Client: The target is chemotaxis protein CheY: MTLIRLAWGPVSGEPRRAVADALLRELAAGAGISRVCTRCGGDHGAPLIDGGRVRGSASYVRDGRGHVIAAVVAVAPRQGISGFGIDAQAGEPEDPTGVDGVPTLRDWVRIEAAAKADGRLLRAGAARATTRGEGWVAALDGGQPIHGRDLEGPPGVVVSAAWCPT

The starting minibinder is: MVEEIEILEQLSNGYAVEAHLLVKNGDEYYEADIERVNGKLKVFPEEGVELTEEEKEEIKKEFIKRYL

Modelled complex:
Amino acid sequence: MTLIRLAWGPVSGEPRRAVADALLRELAAGAGISRVCTRCGGDHGAPLIDGGRVRGSASYVRDGRGHVIAAVVAVAPRQGISGFGIDAQAGEPEDPTGVDGVPTLRDWVRIEAAAKADGRLLRAGAARATTRGEGWVAALDGGQPIHGRDLEGPPGVVVSAAWCPT
Amino acid sequence: MVEEIEILEQLSNGYAVEAHLLVKNGDEYYEADIERVNGKLKVFPEEGVELTEEEKEEIKKEFIKRYL
Repeated sequence: MTLIRLAWGPVSGEPRRAVADALLRELAAGAGISRVCTRCGGDHGAPLIDGGRVRGSASYVRDGRGHVIAAVVAVAPRQGISGFGIDAQAGEPEDPTGVDGVPTLRDWVRIEAAAKADGRLLRAGAARATTRGEGWVAALDGGQPIHGRDLEGPPGVVVSAAWCPT
Repeated sequence: MVEEIEILEQLSNGYAVEAHLLVKNGDEYYEADIERVNGKLKVFPEEGVELTEEEKEEIKKEFIKRYL
């Protein structure tokens, strides 16, 4: 049973953030979305759904020229997790990345989701996501294990979600 | 020369490593995305903006200075 709900939509002519917020609102049954930055208090932060009572995350998909063409969002139950993140990238899971220590797009997306769930993205060192059953597990430098699962997103987009157990 | 950046949106809590920026480069303003992949930052300028590698490095340097 999946505890994660996923949605996506095109970004075309509308601000990317408005698309993401609308999708999150729909997944969270109309709950309020705020974007207060936890560092500075400005209105540009990661989405907070219903005051943090529902875990939410957003990711933008780029085309081959780097332009944002879609938003992918997810929500998860708050119970049992202290952090949550998703990542979405155009391509196929086995596509090579050309990045040392991150051989495939699947690896890239898992690591990015894990970093977003952890929230301490400035830590040095590479994480490696290791498949465990139908999910995966990763550790970032100096952190607790992060759990994840690959999700089925739009055609031609690799999506993975990550969460930090409480 | 990149003089100033402003975060328009970040997608992670705490220290942002995936962010949408407004960049001031001399008298020009443009938007760009910055994303961290495996310890490296990448910069994606908006459609119609071409950046040299030096300009991308200036954006990364200013981002690190102000937000990291």

Consultant: All structures and binding effects here are computed predictions, not measurements.

Client: Would p.Asn38Phe + p.Tyr67Glu be expected to raise or lower binding relative to the start?

Consultant: Raise it greatly, most likely, making this the working design. In a binder loop, Asn38 meets only target Val99, whereas phenylalanine also reaches Thr97, Leu105 and Trp108. Binder residue 67 loses its backbone hydrogen bond to target Arg39. Covering that largely nonpolar patch plausibly helps, though neither edit is isolated.

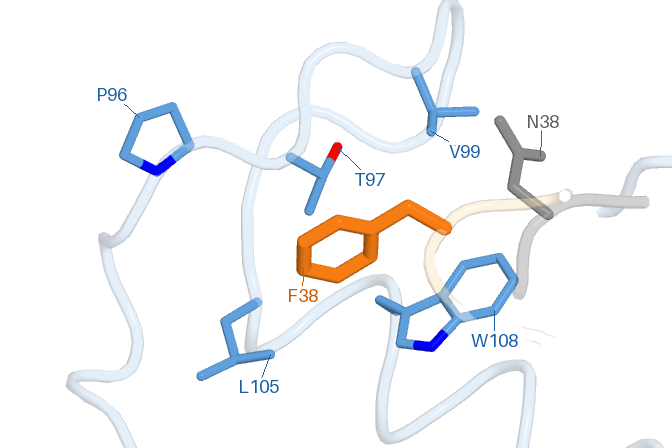
The p.Asn38Phe edit, old side chain gray and new orange, with target Thr97, Val99, Leu105 and Trp108 in blue. In every panel, a dashed line is a polar contact in that particular model; the text counts only contacts that most of the models share.

Client: Does p.Ser12Ala + p.Phe38Tyr give the target a stronger partner than the working design?

Consultant: Yes, a stronger predicted partner, so both edits carry forward. Binder residue 12 still touches target Lys116, and the new tyrosine keeps the patch except Val99. Binder Glu18 gains a hydrogen bond to target Tyr60's backbone. Contacts at the edited positions don't explain the gain.

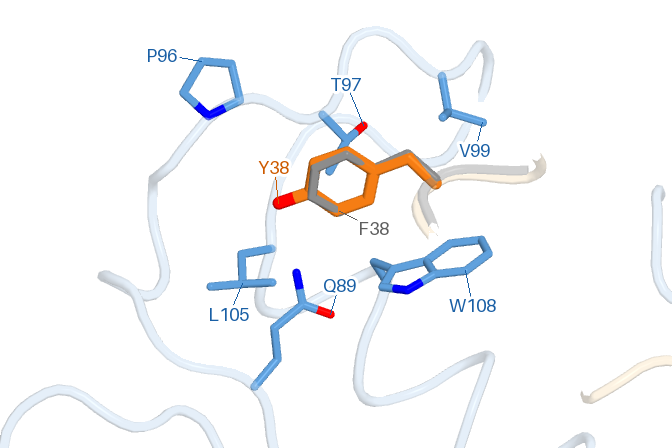
The p.Phe38Tyr edit beside target Thr97, Leu105 and Trp108.

Client: Describe the change in predicted affinity from p.Tyr38Asp + p.Gly39Asp.

Consultant: It falls sharply, and no reliable binding arrangement emerges. Replacing the ring and its neighboring glycine with carboxylates probably suits the greasy surface around target Leu105 and Trp108 poorly.

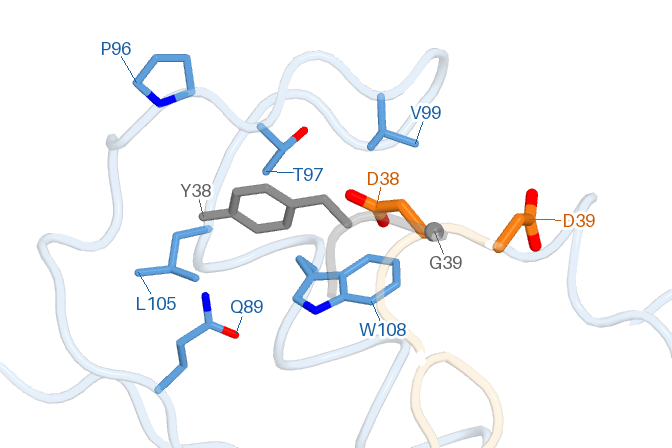
The p.Tyr38Asp + p.Gly39Asp variant overlaid on the earlier pose, near target Leu105 and Trp108.

Client: Would p.Leu11Asp + p.His20Ser bind better or worse than the working design?

Consultant: Far worse, as modelled. Binder Leu11 rests against target Ala58 and Tyr60; aspartate instead lies by Lys116 and Gly119 as the binder shifts. Binder residue 20 also loses target Arg16. Removing a hydrophobic anchor may contribute.

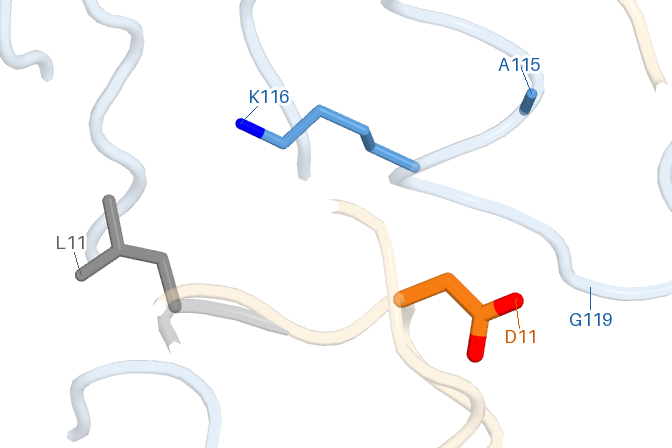
The p.Leu11Asp edit with target Ala115, Lys116 and Gly119.

Client: What is the expected affinity change for p.Glu18Lys + p.Val37Glu?

Consultant: A large decrease. Binder Glu18 pairs with target Lys116 and bonds to Tyr60's backbone, despite nearby Asp87. Lysine trades these for salt bridges to target Asp87 and Glu112, while binder residue 37 stays peripheral. Plausible new charge pairs need not repay the lost ones.

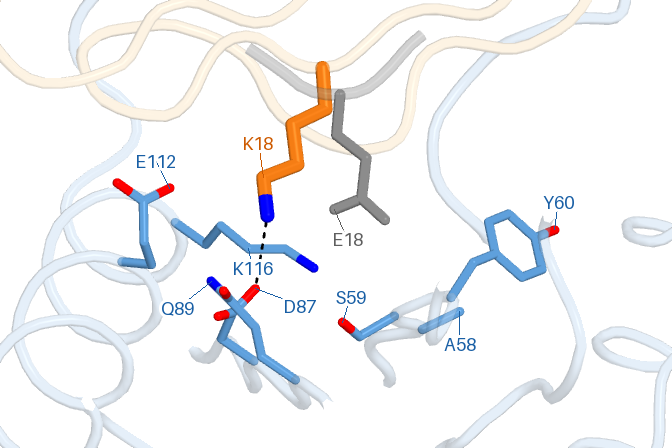
The p.Glu18Lys edit among target Tyr60, Asp87, Glu112 and Lys116.

Client: Would p.Gln10Glu + p.Tyr38Asn be expected to raise or lower binding?

Consultant: Lower it substantially. Binder residue 10 loses its backbone bond to target Ala46, and the asparagine retains target Thr97 but not Leu105 or Trp108. A small amide seems a poor substitute for the ring.

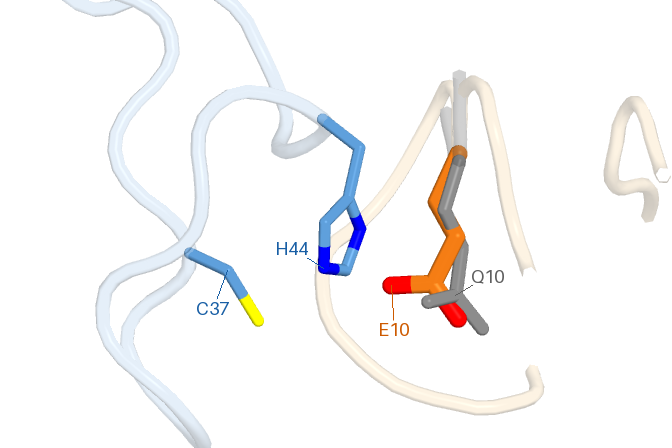
The p.Gln10Glu edit near target Cys37 and His44.

Client: Does p.Gln10Asp + p.Ala12Ser make a stronger partner?

Consultant: Yes, it is predicted to, and becomes the working design. Binder Asp10 keeps backbone pairing with target His44 but not Ala46, and the restored serine leaves target Lys116. The benefit may be indirect: binder Asn13 now hydrogen-bonds to the backbone of target Ala115 and Lys116, and binder Leu11 reaches target Ala46.

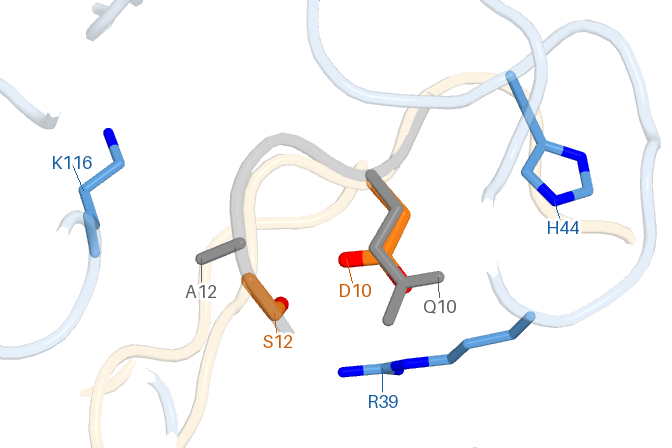
The p.Gln10Asp + p.Ala12Ser edits with target Arg39, His44 and Lys116.

Client: How does predicted affinity change with p.Asp10Pro + p.Tyr15Gln?

Consultant: It drops steeply, leaving the binder's placement uncertain. Proline lacks an amide hydrogen and may disturb strand pairing with target His44. Glutamine removes a ring that lies against target Trp108, Leu122, Arg123 and Ala124. Either could be responsible.

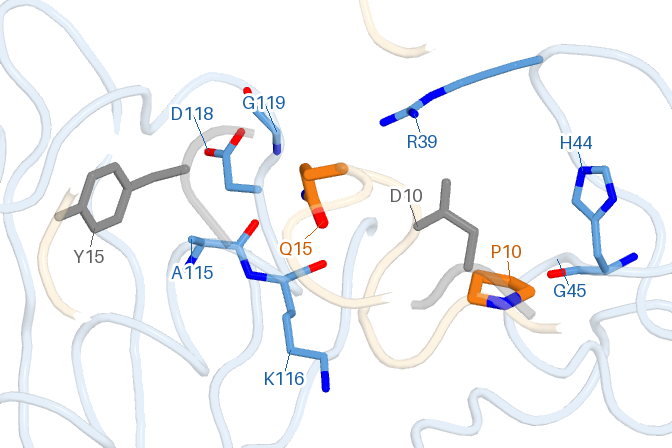
The p.Asp10Pro + p.Tyr15Gln variant overlaid on the earlier pose, near target Arg39, His44 and Lys116.

Client: Would p.Asp10Leu + p.Tyr38Leu bind better or worse?

Consultant: Much worse, by prediction. Binder Leu10 preserves backbone pairing, but Leu38 loses target Leu105 and the hydrogen bond tyrosine now makes to target Gln89. Binder Asn13's bonds also vanish. Hydrophobicity alone may be insufficient at position 38.

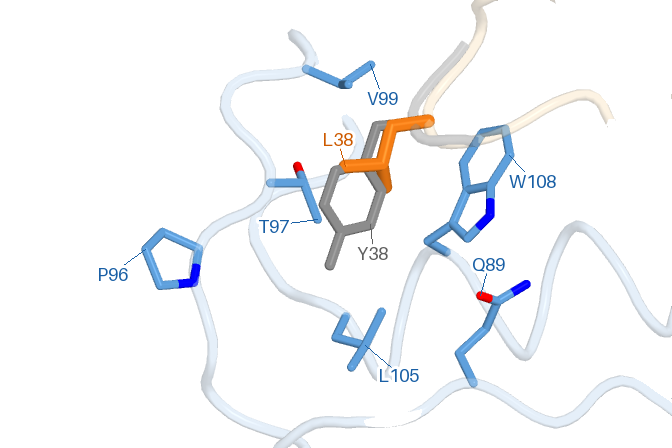
The p.Tyr38Leu edit beside target Gln89, Leu105 and Trp108.

Client: What affinity change is expected for p.Ile7Ser + p.Glu47Leu?

Consultant: A large decrease. Binder residue 7 still touches target His44 but loses its backbone bond there, and binder Leu47 only grazes target His67, which glutamate lies against. The binder shifts, suggesting these outlying contacts help position it.

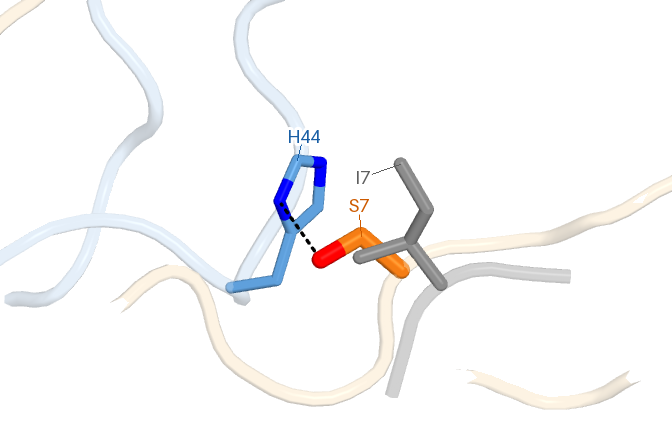
The p.Ile7Ser edit beside target His44.

Client: Should p.Asp10Leu + p.His20Phe raise or lower predicted binding?

Consultant: Lower it greatly. Leucine keeps the backbone bond to target His44, and phenylalanine, like histidine, meets target Arg16. As in the other Leu10 variant, however, binder Asn13 loses its hydrogen bonds, hinting that position 10 influences the adjoining loop.

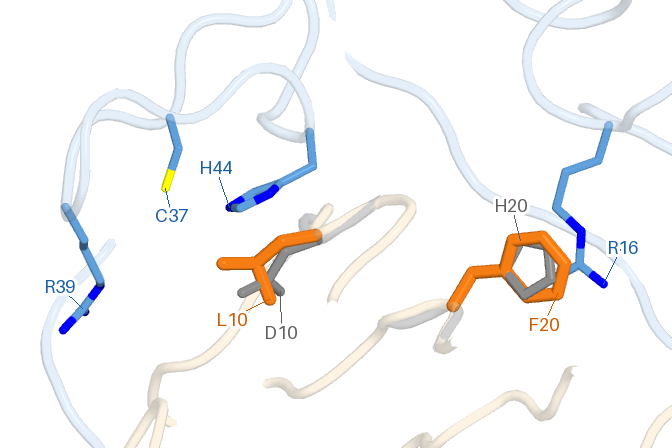
The p.Asp10Leu + p.His20Phe edits with target Arg16 and His44.

Client: Does p.Gly14Thr + p.Tyr38Ser give the target a stronger partner?

Consultant: No, a far weaker predicted one, without a dependable pose. Serine is probably too short to cover the tyrosine's patch, and threonine may crowd the loop where binder Gly14 skims target Gly119, Leu121 and Leu122.

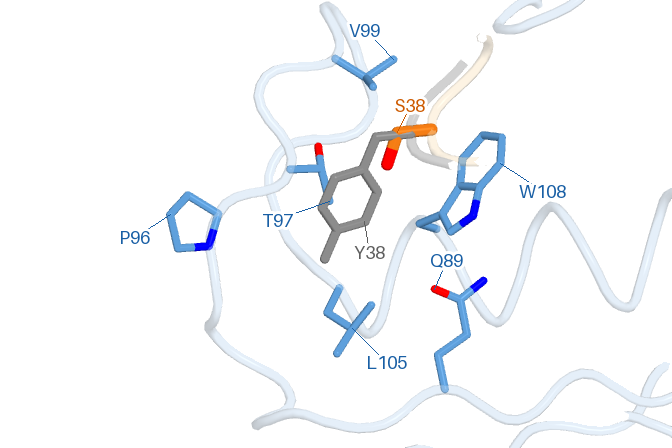
The p.Tyr38Ser edit near target Thr97, Leu105 and Trp108.

Client: Describe predicted affinity after p.His20Arg + p.Tyr38Phe.

Consultant: It holds about steady, and the working design stays. Binder Arg20 maintains contact with target Arg16 despite their like charges. Phenylalanine loses the bond to target Gln89 but keeps Thr97, Leu105 and Trp108, suggesting the ring matters more than its hydroxyl.

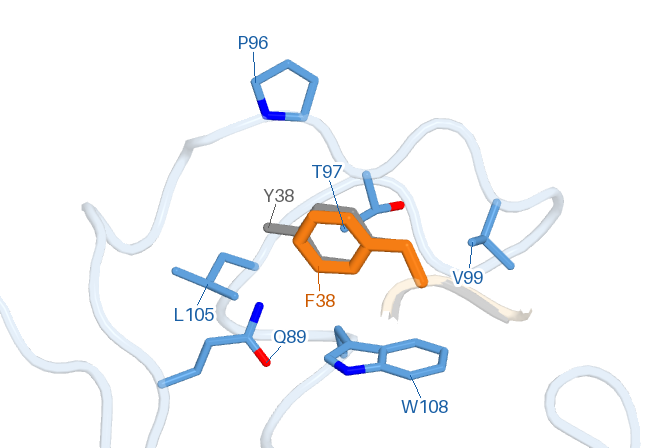
The p.Tyr38Phe edit beside target Gln89, Thr97, Leu105 and Trp108.

Client: Would p.Ser12Trp + p.Tyr38Thr bind better or worse?

Consultant: Far worse, as computed, with no trustworthy placement. Threonine removes the aromatic ring, while tryptophan adds bulk where binder Ser12 has no lasting target contact. Their effects can't be separated.

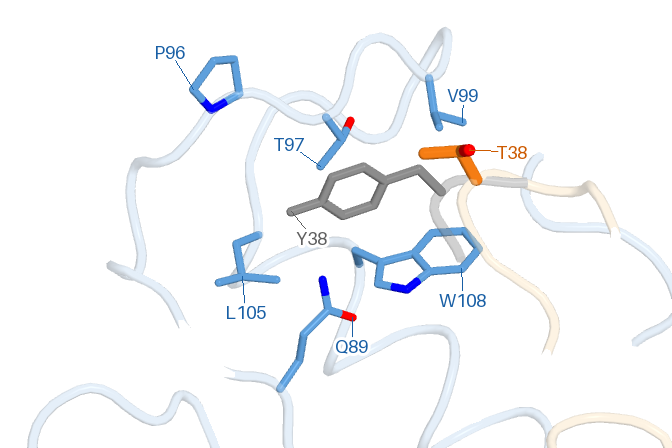
The p.Tyr38Thr edit overlaid on the earlier pose, near target Leu105 and Trp108.

Client: What is the expected affinity change for p.Gly14Gln + p.Asp33Tyr?

Consultant: A large decrease, with the complex poorly defined. Tyrosine cannot reproduce binder Asp33's salt bridges to target Arg16 and Arg62, and glutamine may strain a loop suited to glycine.

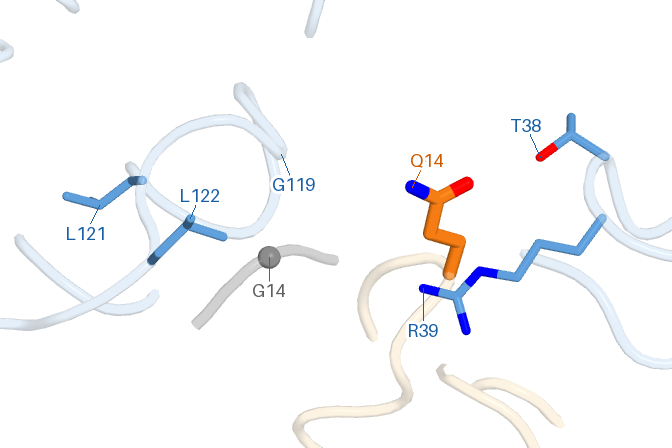
The p.Gly14Gln edit overlaid on the earlier pose, near target Gly119, Leu121 and Leu122.

Client: Would p.Glu35Lys + p.Arg36Gly be expected to raise or lower binding?

Consultant: Lower it, most likely. Binder Glu35 pairs with target Arg62; lysine brings a like charge there, although it bridges to target Asp87. Glycine largely gives up binder Arg36's contact with target Trp108. Both changes may cost something.

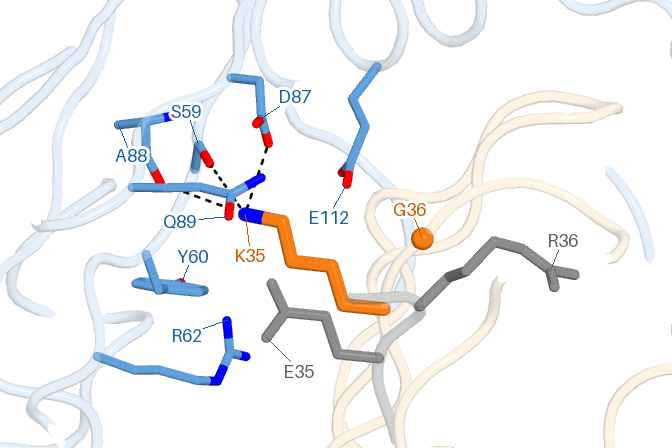
The p.Glu35Lys + p.Arg36Gly edits among target Arg62, Asp87 and Glu112.

Client: Does p.Asn13Thr + p.Glu35Gln make a stronger partner?

Consultant: No, a weaker one in the predictions. Threonine touches target Lys116 but lacks asparagine's bonds to the target backbone, while glutamine reduces the salt bridge with target Arg62 to a hydrogen bond.

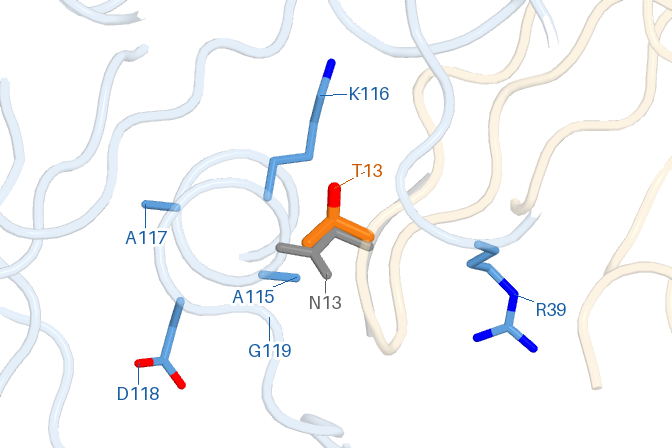
The p.Asn13Thr edit beside target Ala115 and Lys116.

Client: How does predicted affinity respond to p.Gly14Ser + p.Glu67Trp?

Consultant: It falls sharply. Both positions go from glancing contact to hydrogen bonding, serine with target Gly119 and tryptophan's backbone with target Arg39. Yet binder Tyr15 loses target Trp108 and Leu122, so even a small side chain at position 14 may unsettle the loop.

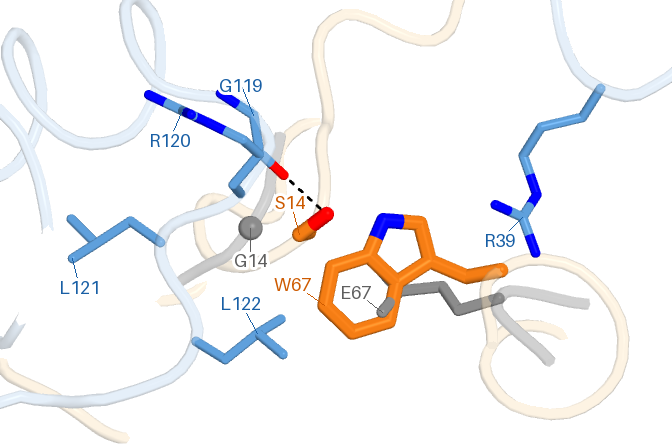
The p.Gly14Ser + p.Glu67Trp edits near target Arg39, Gly119 and Leu122.

Client: Would p.Asn13Phe + p.Glu35Gln bind better or worse?

Consultant: Worse, as modelled. Phenylalanine spreads over target Lys116, Asp118 and Gly119 without asparagine's hydrogen bonds, and glutamine again forfeits the charge pairing with target Arg62. Extra surface contact apparently doesn't compensate.

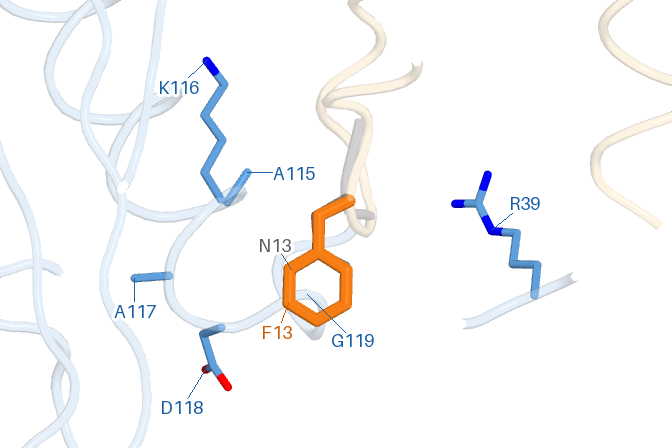
The p.Asn13Phe edit beside target Lys116, Asp118 and Gly119.

Client: Which design is best overall?

Consultant: The one from the seventh step, carrying p.Gln10Asp + p.Asn38Tyr + p.Tyr67Glu. It has a confidently modelled interface and is predicted to bind far better than the start: MVEEIEILEDLSNGYAVEAHLLVKNGDEYYEADIERVYGKLKVFPEEGVELTEEEKEEIKKEFIKREL

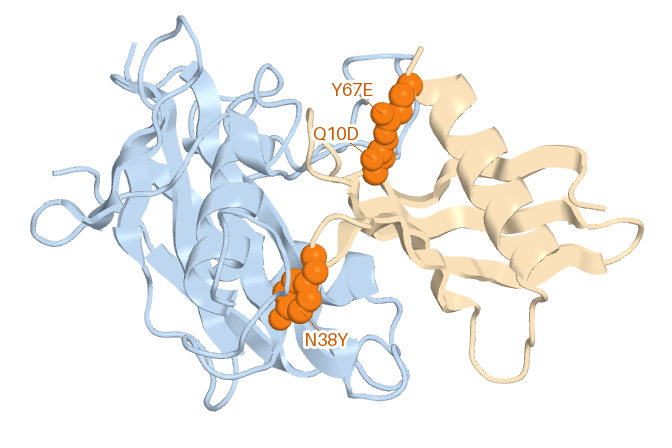
The final complex, target pale blue and binder pale orange, with side chains that differ from the start as orange spheres.

Client: What does this target want from a binder?

Consultant: Because edits come in pairs, individual preferences are inferences. Most consistently, the predictions favor tyrosine or phenylalanine at binder position 38, against target Thr97, Leu105 and Trp108. They also favor binder Asp10 pairing through its backbone with target His44, followed by a binder loop with hydrophobic Leu11, hydrogen-bonding Asn13, compact Gly14 and aromatic Tyr15. Acidic binder residues 18, 33 and 35 complement target Lys116, Arg16 and Arg62.

On the binder, the predictions disfavor nonaromatic residues at 38, any tested side chain at 14, proline or leucine at 10, aspartate at 11, and neutralizing or reversing those acids, even when new contacts appear.